# A nanobody against a Flavobacterium columnare DUF6881 protein

The surface this nanobody covers spans strands, loops and part of a helix, mixing aromatic and aliphatic side chains with acidic ones. It belongs to the target, a DUF6881 domain-containing protein from Flavobacterium columnare.

Target sequence: MRYYKIEWIHNNNEEYPYLYILEIDSLQDETKKMEFYRDGRVYYATENIENGTFLSPIKFNDINDYNNSDDGEILKGIEITEENFNKQWLKGLACL

Starting nanobody: EVQLVESGGGLVQAGGSLRLSCVASGISPRFIYAAWYRQPPGNERDWVATILMVVKYYADSVKGRFTVSRDNAKNTLYLQMNSLEPEDTATYYCWDYQNRIWGQGTLVTVSS

The two are predicted to dock like this:
Amino acid sequence: MRYYKIEWIHNNNEEYPYLYILEIDSLQDETKKMEFYRDGRVYYATENIENGTFLSPIKFNDINDYNNSDDGEILKGIEITEENFNKQWLKGLACL
Amino acid sequence: EVQLVESGGGLVQAGGSLRLSCVASGISPRFIYAAWYRQPPGNERDWVATILMVVKYYADSVKGRFTVSRDNAKNTLYLQMNSLEPEDTATYYCWDYQNRIWGQGTLVTVSS
């Protein structure tokens, strides 16, 4: 398993998340995703649960796809440790 | 519910350009994960392009000619189609991955 954090810097309204965390398997499929919103909402998905969001049907290619900018929006993506992922995941679940 | 309406289709000469629009309406419409598909006459619906946040993916047949984009203030997804070929003739559909809904489609006809 590999773990990623993606920050989305934008001036869109509250319906757009500012942070994603991802768990990715060896087949490049998402197995866990959590979305964080500026108003404090958290949505998440696992292989068995869709709570406000869903696992991508598109293979995860490379974290560098998520170091990108367009029209004043910026994605900053990094790989994180399992420990950091689990900490952020549990923190997000506590917001439910 | 979210509803999707495509527009901008029509008849265009080969080598021409066209911009398709897909307007989302309803409760909290947004295009975080969205796609364009097309259905040529008598064929299955084929994937054209996907936008994920600001990351863009294209079918090999349209790379360099088509551009997907989003205007979040207008809840609108766009497909800019340049250097059109007769093989691009199809009904074009937008797809919202979150709500798993299609638009009704807009016909593009490219004449030689």

All structures and outcomes here come from computation, and none has been observed experimentally. Residues are numbered sequentially along each chain, not by an antibody scheme, and the binder's variable loops are CDR1, CDR2 and CDR3. Mutations are always in the binder, made on the best design so far, and carried forward only where stated.

## The three loops and their target patches

How does a design with Y33L in CDR1 and V54I in CDR2 compare with the start?

It ranks better, and both mutations are kept. L33 lies against target F54, as the tyrosine does. I54, one carbon larger than valine, retains target E73 and L75 and also reaches N68, S69 and D70. That wider contact may help, but neither mutation can be credited alone.

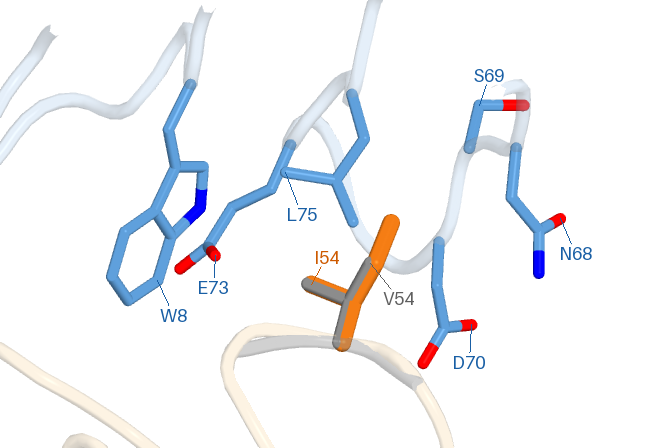
V54I, with the old side chain gray, the new one orange, and target W8, N68, S69, D70, E73 and L75 blue. The close-ups each come from a single predicted structure, whose polar contacts are dashed; the text goes by what most predictions agree on, which may be fewer bonds.

What does S28Y do in CDR1?

The design ranks about the same. Serine only grazes target E15, and so does tyrosine, whose ring finds nothing more to rest on.

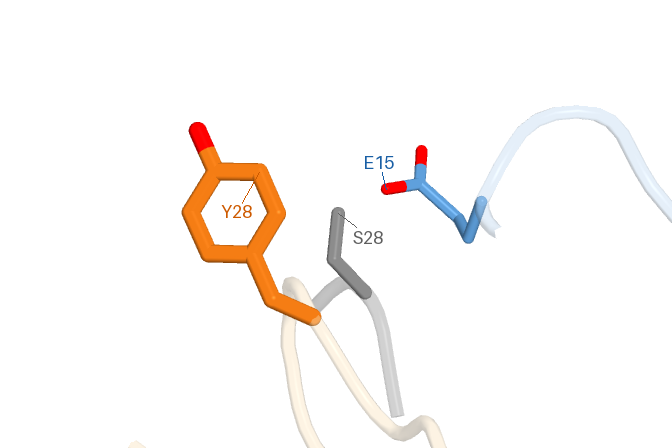
S28Y beside target E15.

How does Y57M in CDR2 fare?

It scores roughly level with the best design so far. Both side chains lean on target I58, suggesting that either hydrophobic surface serves at this stage.

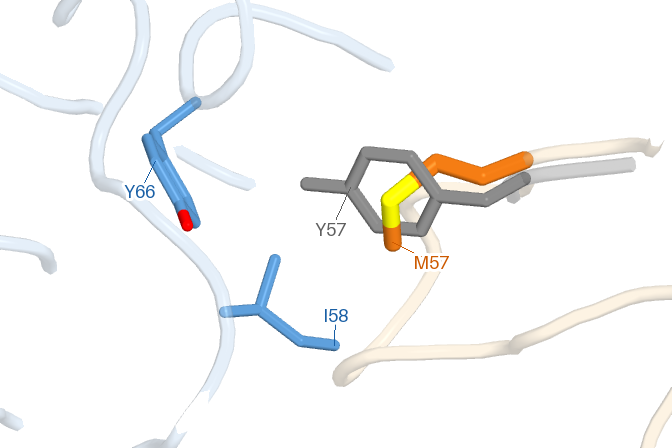
Y57M with target I58 and Y66.

What follows from pairing M53V in CDR2 with R100H in CDR3?

The pair ranks worse. M53 nestles among target W8, Y20, Y66 and L75, whereas the shorter valine misses Y66. Histidine, mostly uncharged, gives up arginine's salt bridge to target E50. Binder L52 also leaves target Y66, and binder F31 loses its backbone hydrogen bond to target Y16. Either mutation could be responsible.

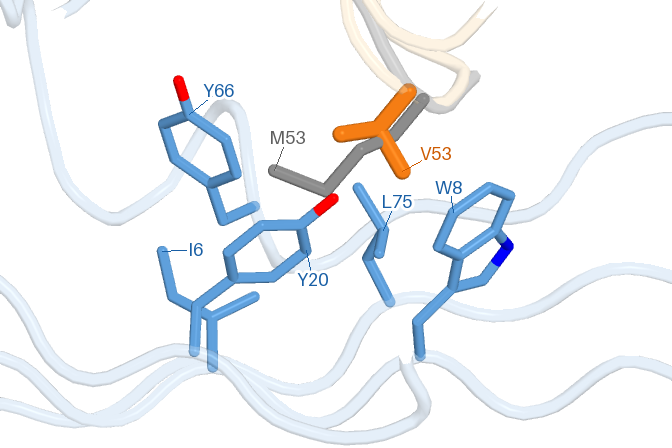
M53V among target I6, W8, Y20, Y66 and L75.

Where does S28W leave the design?

Its rank is essentially unchanged. Tryptophan trades serine's faint touch on target E15 for contact with target Y43, apparently without net benefit.

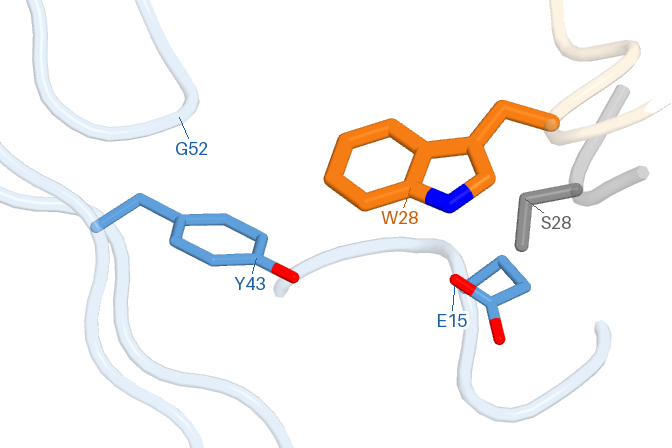
S28W with target E15, Y43 and G52.

And P29F, next door in CDR1?

This design also scores about the same. Proline has no lasting target contact, and phenylalanine merely brushes target Y16. A hydrogen bond appears between binder Y57 and target D65, without lifting the rank.

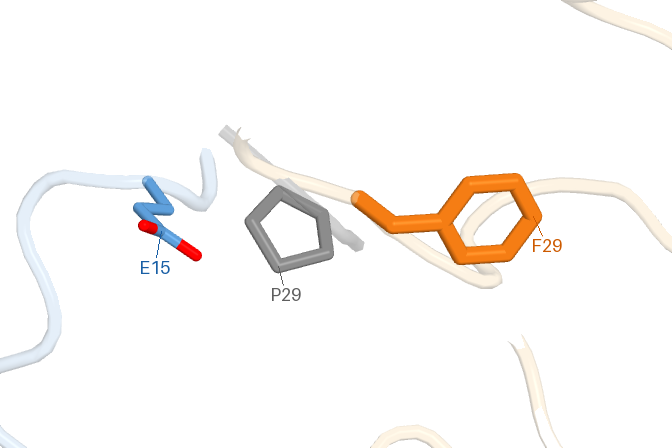
P29F near target E15.

What happens with I54V in CDR2 and Q98T in CDR3?

The design underperforms in silico. Valine keeps target D70, E73 and L75 but lets go of N68 and S69, while threonine scarcely reaches target F54, where glutamine rests. Binder F31's backbone bond to target Y16 goes too. Both side chains are shorter, so lost reach at either is a plausible cause.

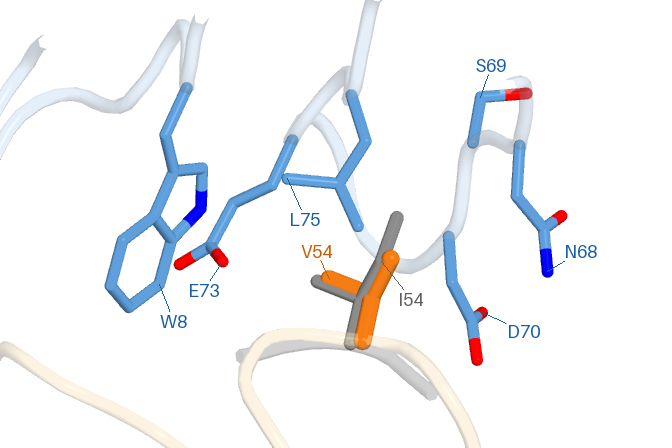
I54V with target W8, N68, S69, D70, E73 and L75.

## CDR1 and the target's loops

What is the effect of S28G?

It is predicted to bind better and becomes the best design so far. Glycine drops even serine's light contact with target E15, and the backbone hydrogen bond to target Y16 passes from binder F31 to R30. Side-chain contacts do not explain the gain. Glycine may allow a loop shape less accessible to serine, tyrosine or tryptophan.

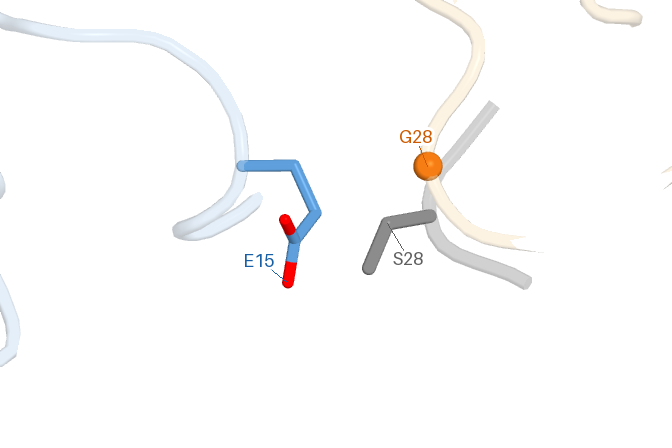
S28G beside target E15.

How do I32R in CDR1 and V55S in CDR2 fare together?

They rank far worse. I32 sits against target W8, Y16 and P17. Of these, arginine keeps only Y16, while adding a salt bridge to target E35 and hydrogen bonds to target Y37 and the G52 backbone. Serine replaces valine's packing against target D65 and Y66 with glancing contact at D65 and N68. Binder N72 also loses hydrogen bonds to target N12 and E73. The new polar bonds seem not to repay these losses, though each mutation's share is unknown.

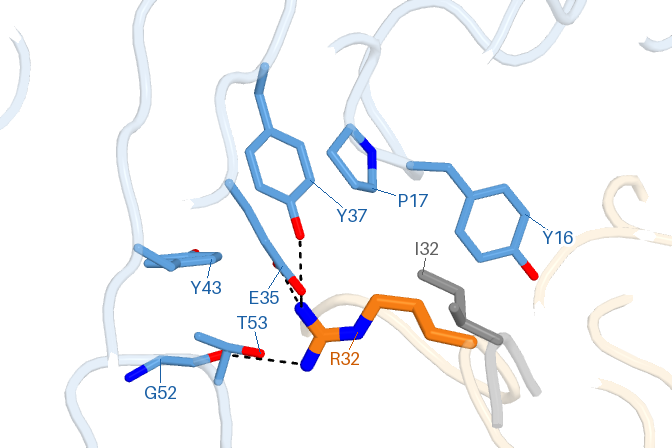
I32R with target residues including Y16, P17, E35, Y37 and G52.

What does L33F bring to CDR1?

It scores above the best design so far and is carried forward. Leucine meets only target F54, whereas phenylalanine spreads across F54, S56, P57 and I58. A broad, nonpolar ring probably suits this largely hydrophobic loop, enough to outweigh binder R30, I32 and R70 losing contact with target Y37, P17 and W8, respectively.

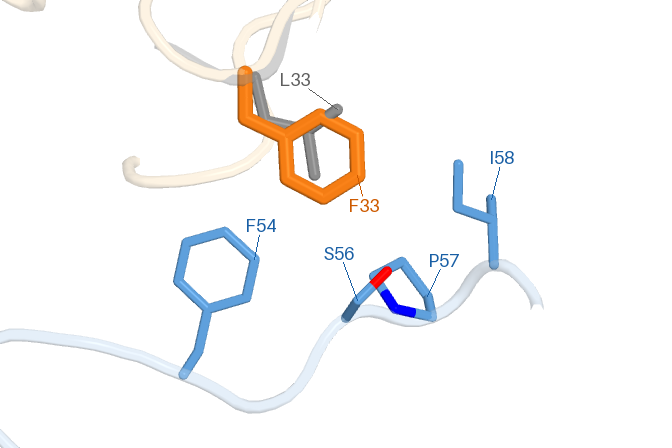
L33F against target F54, S56, P57 and I58.

## CDR2 at the helix and CDR3 at target E50

Where does a design with Y57Q and R100Y land?

It scores far below the best design so far. Y57 now rests on target D65 and hydrogen-bonds to it, while glutamine holds no stable contact. In CDR3, tyrosine skims target F54 and P57 and forfeits the E50 salt bridge. Both mutations release an acidic partner, and this design alone cannot separate their effects.

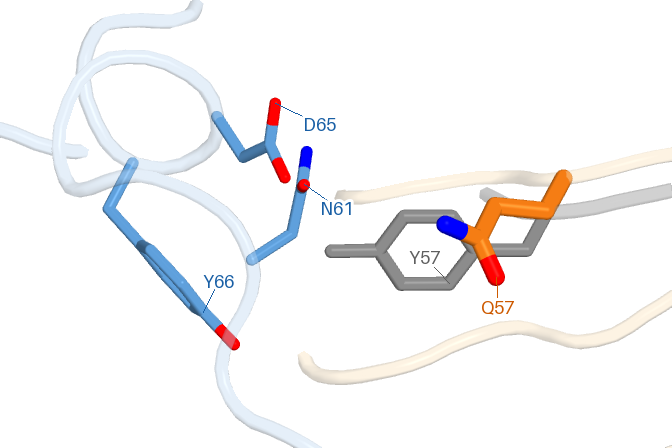
Y57Q with target N61, D65 and Y66.

What about V55A in CDR2?

Predicted binding is far worse. Valine lies against the target helix at D65 and Y66, which alanine's methyl group does not reach. Binder Y57 also leaves target D65, and binder N72 loses its bond to target E73. Despite some contacts gained elsewhere, the result suggests that valine both covers the helix and positions its neighbours.

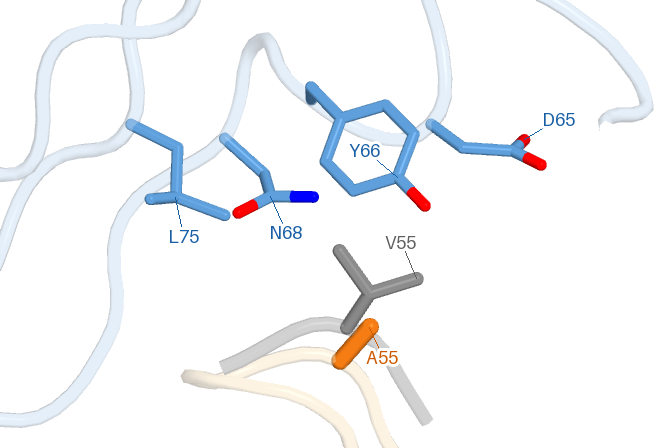
V55A with target D65, Y66, N68 and L75.

How does M53Y compare?

It ranks far worse. Tyrosine meets the same target residues as methionine, W8, Y20, Y66 and L75, and only binder Y57's packing against target D65 disappears. The contacts hardly explain so large a drop. Perhaps a flexible chain fits this hollow better than a rigid ring with a polar tip.

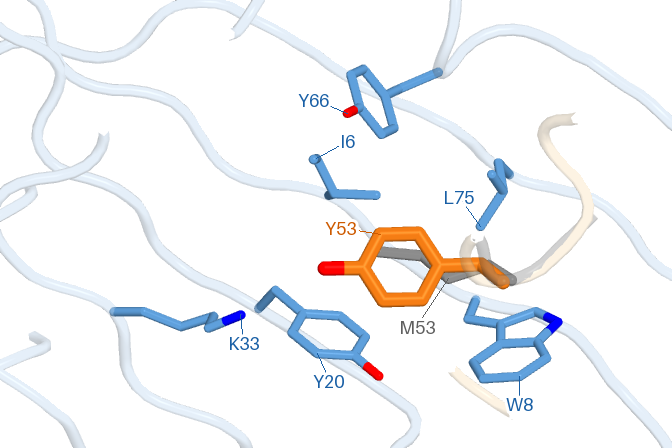
M53Y among target I6, W8, Y20, K33, Y66 and L75.

What does R100Y do by itself?

The design ranks worse. The salt bridge to target E50 gives way to a marginal contact with target F54, which points to the lost charge. The drop is smaller than with Y57Q included, implying that Y57Q has its own cost.

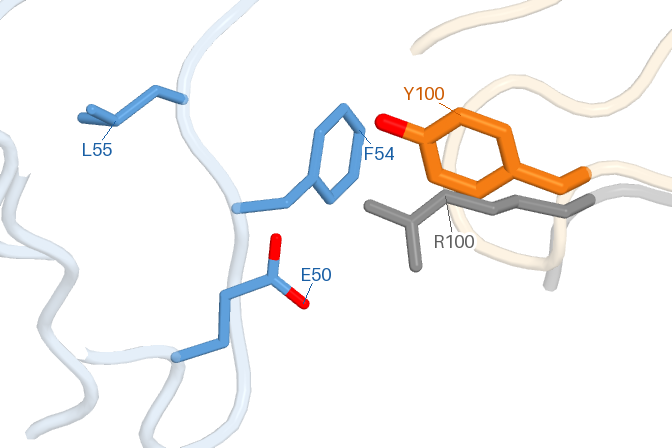
R100Y with target E50, F54 and L55.

And R100V?

It too scores below the best design so far. Short, neutral valine cannot pair with target E50 and finds no other steady partner, while binder I54 slips off target I74. An aliphatic group seems no more able than a ring to replace the charge.

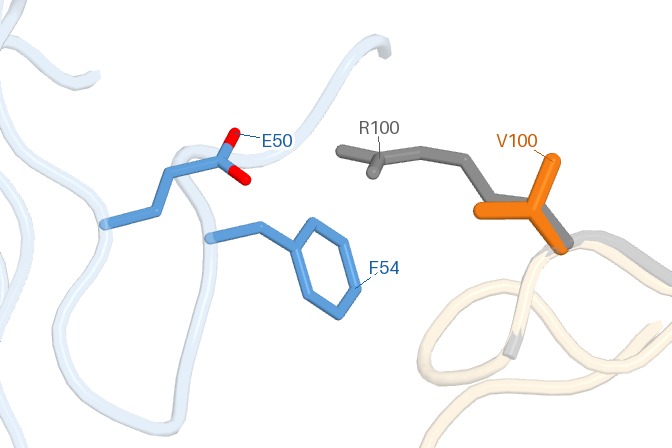
R100V with target E50 and F54.

What comes of combining V55P and R100G?

The design underperforms by a wide margin in silico. Proline keeps valine's contacts with target D65 and Y66 and adds L75, but glycine abandons target E50. Binder F33 also loses target P57 and I58, and binder R30 no longer lies against target Y16. Proline's constrained backbone may compound the missing salt bridge, although neither mutation is tested alone.

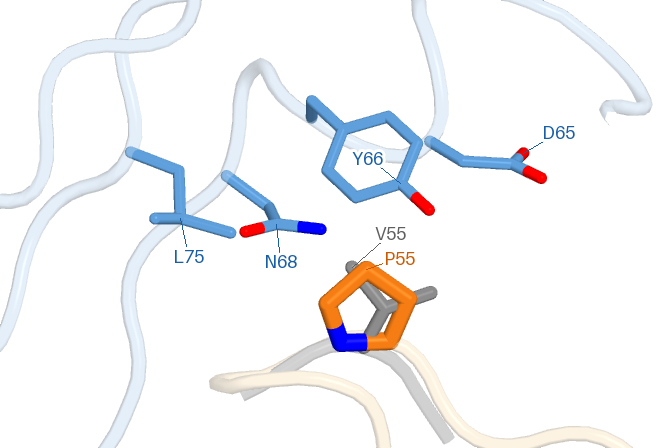
V55P with target D65, Y66, N68 and L75.

## Around target Y16, F54 and Y66

How does I32Y in CDR1 fare?

It is predicted to bind worse. Tyrosine keeps isoleucine's contacts with target W8 and Y16, adds P17 and hydrogen-bonds to E35. Meanwhile binder R30 gives up its hold on the target's E15 backbone and Y16 for E35, Y37 and Y43. As with arginine at position 32, a larger, more polar side chain may disturb the loop more than its new bonds are worth.

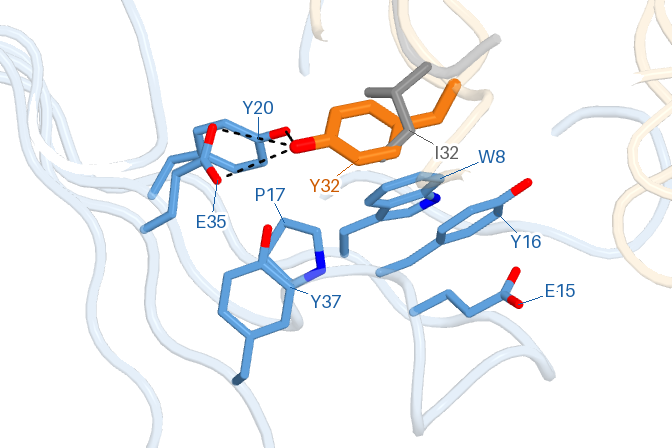
I32Y with target residues including W8, Y16, P17 and E35.

What is the result of F33V?

It ranks far worse. Valine retains target F54 but cannot span S56, P57 and I58. Binder I54 and Y57 also lose target I74 and D65, respectively. Binder T50 picks up target I58, but that seems a poor substitute for the ring.

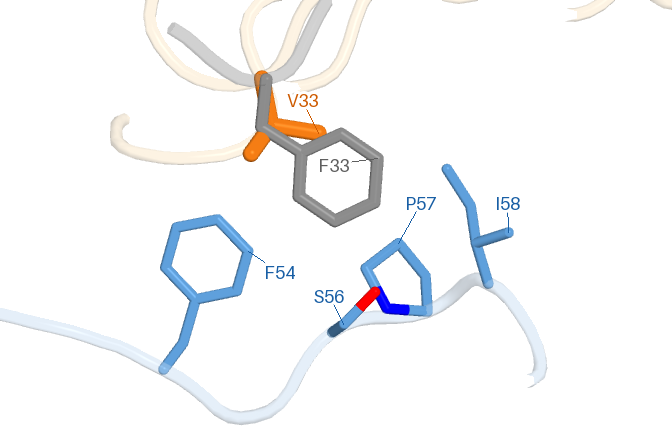
F33V against target F54, S56, P57 and I58.

What happens with R30I in CDR1 and L52Y in CDR2?

This design scores far below the best design so far. Arginine lies along target E15 and Y16 and hydrogen-bonds to the E15 backbone, whereas isoleucine offers only a backbone bond to Y16. Position 52 swaps hydrophobic contact with target Y66 for a hydrogen bond to target K33, and binder Y57 moves from target D65 to I58. New polar contacts elsewhere apparently fail to compensate, and either mutation may be the cause.

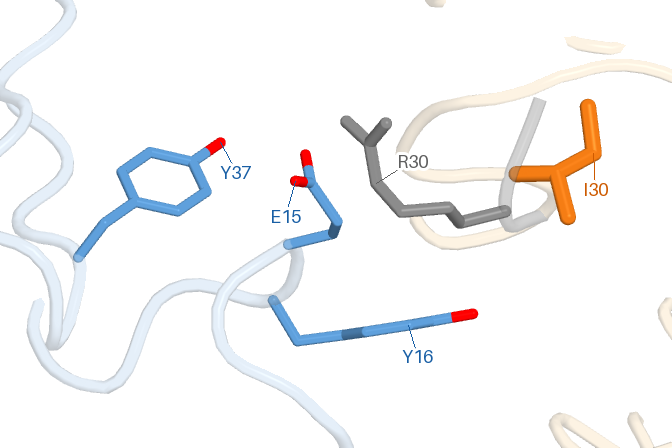
R30I with target E15, Y16 and Y37.

## The whole interface

The best design overall carries S28G, Y33F (by way of leucine) and V54I. It ranks far better than the start, and its interface is predicted with confidence.

Final sequence: EVQLVESGGGLVQAGGSLRLSCVASGIGPRFIFAAWYRQPPGNERDWVATILMIVKYYADSVKGRFTVSRDNAKNTLYLQMNSLEPEDTATYYCWDYQNRIWGQGTLVTVSS

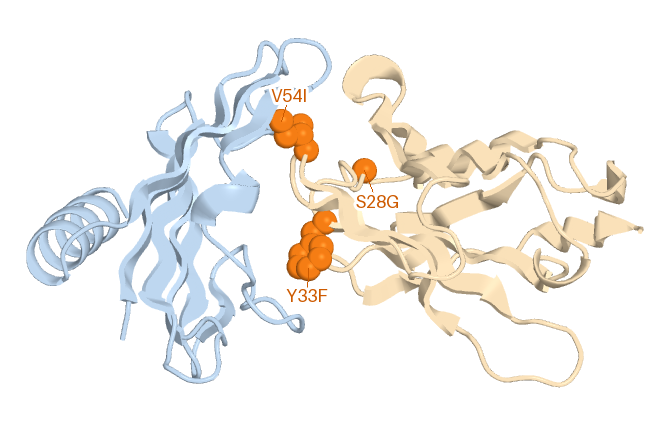
The final complex, with the target pale blue, the binder pale orange and the side chains that differ from the start as orange spheres.

The predictions favor a binder with closely fitted hydrophobic side chains: a nonpolar ring at 33 across the target's F54 to I58 loop, flexible methionine at 53 among target W8, Y20, Y66 and L75, and valine at 55 against the helix. They also favor isoleucine at 32 and probably at 54, though 54 is only changed alongside other positions. Glycine is preferred at 28, where aromatic bulk adds nothing.

Around this core, they favor positively charged R100 opposite target E50 and, with F33 present, binder Y57 against target D65. Keeping binder R30 and L52 has support only as a pair. The mutations to avoid, by these predictions, are those that shrink 33 or 55, put large polar side chains at 32 or 53, or remove the charge at 100.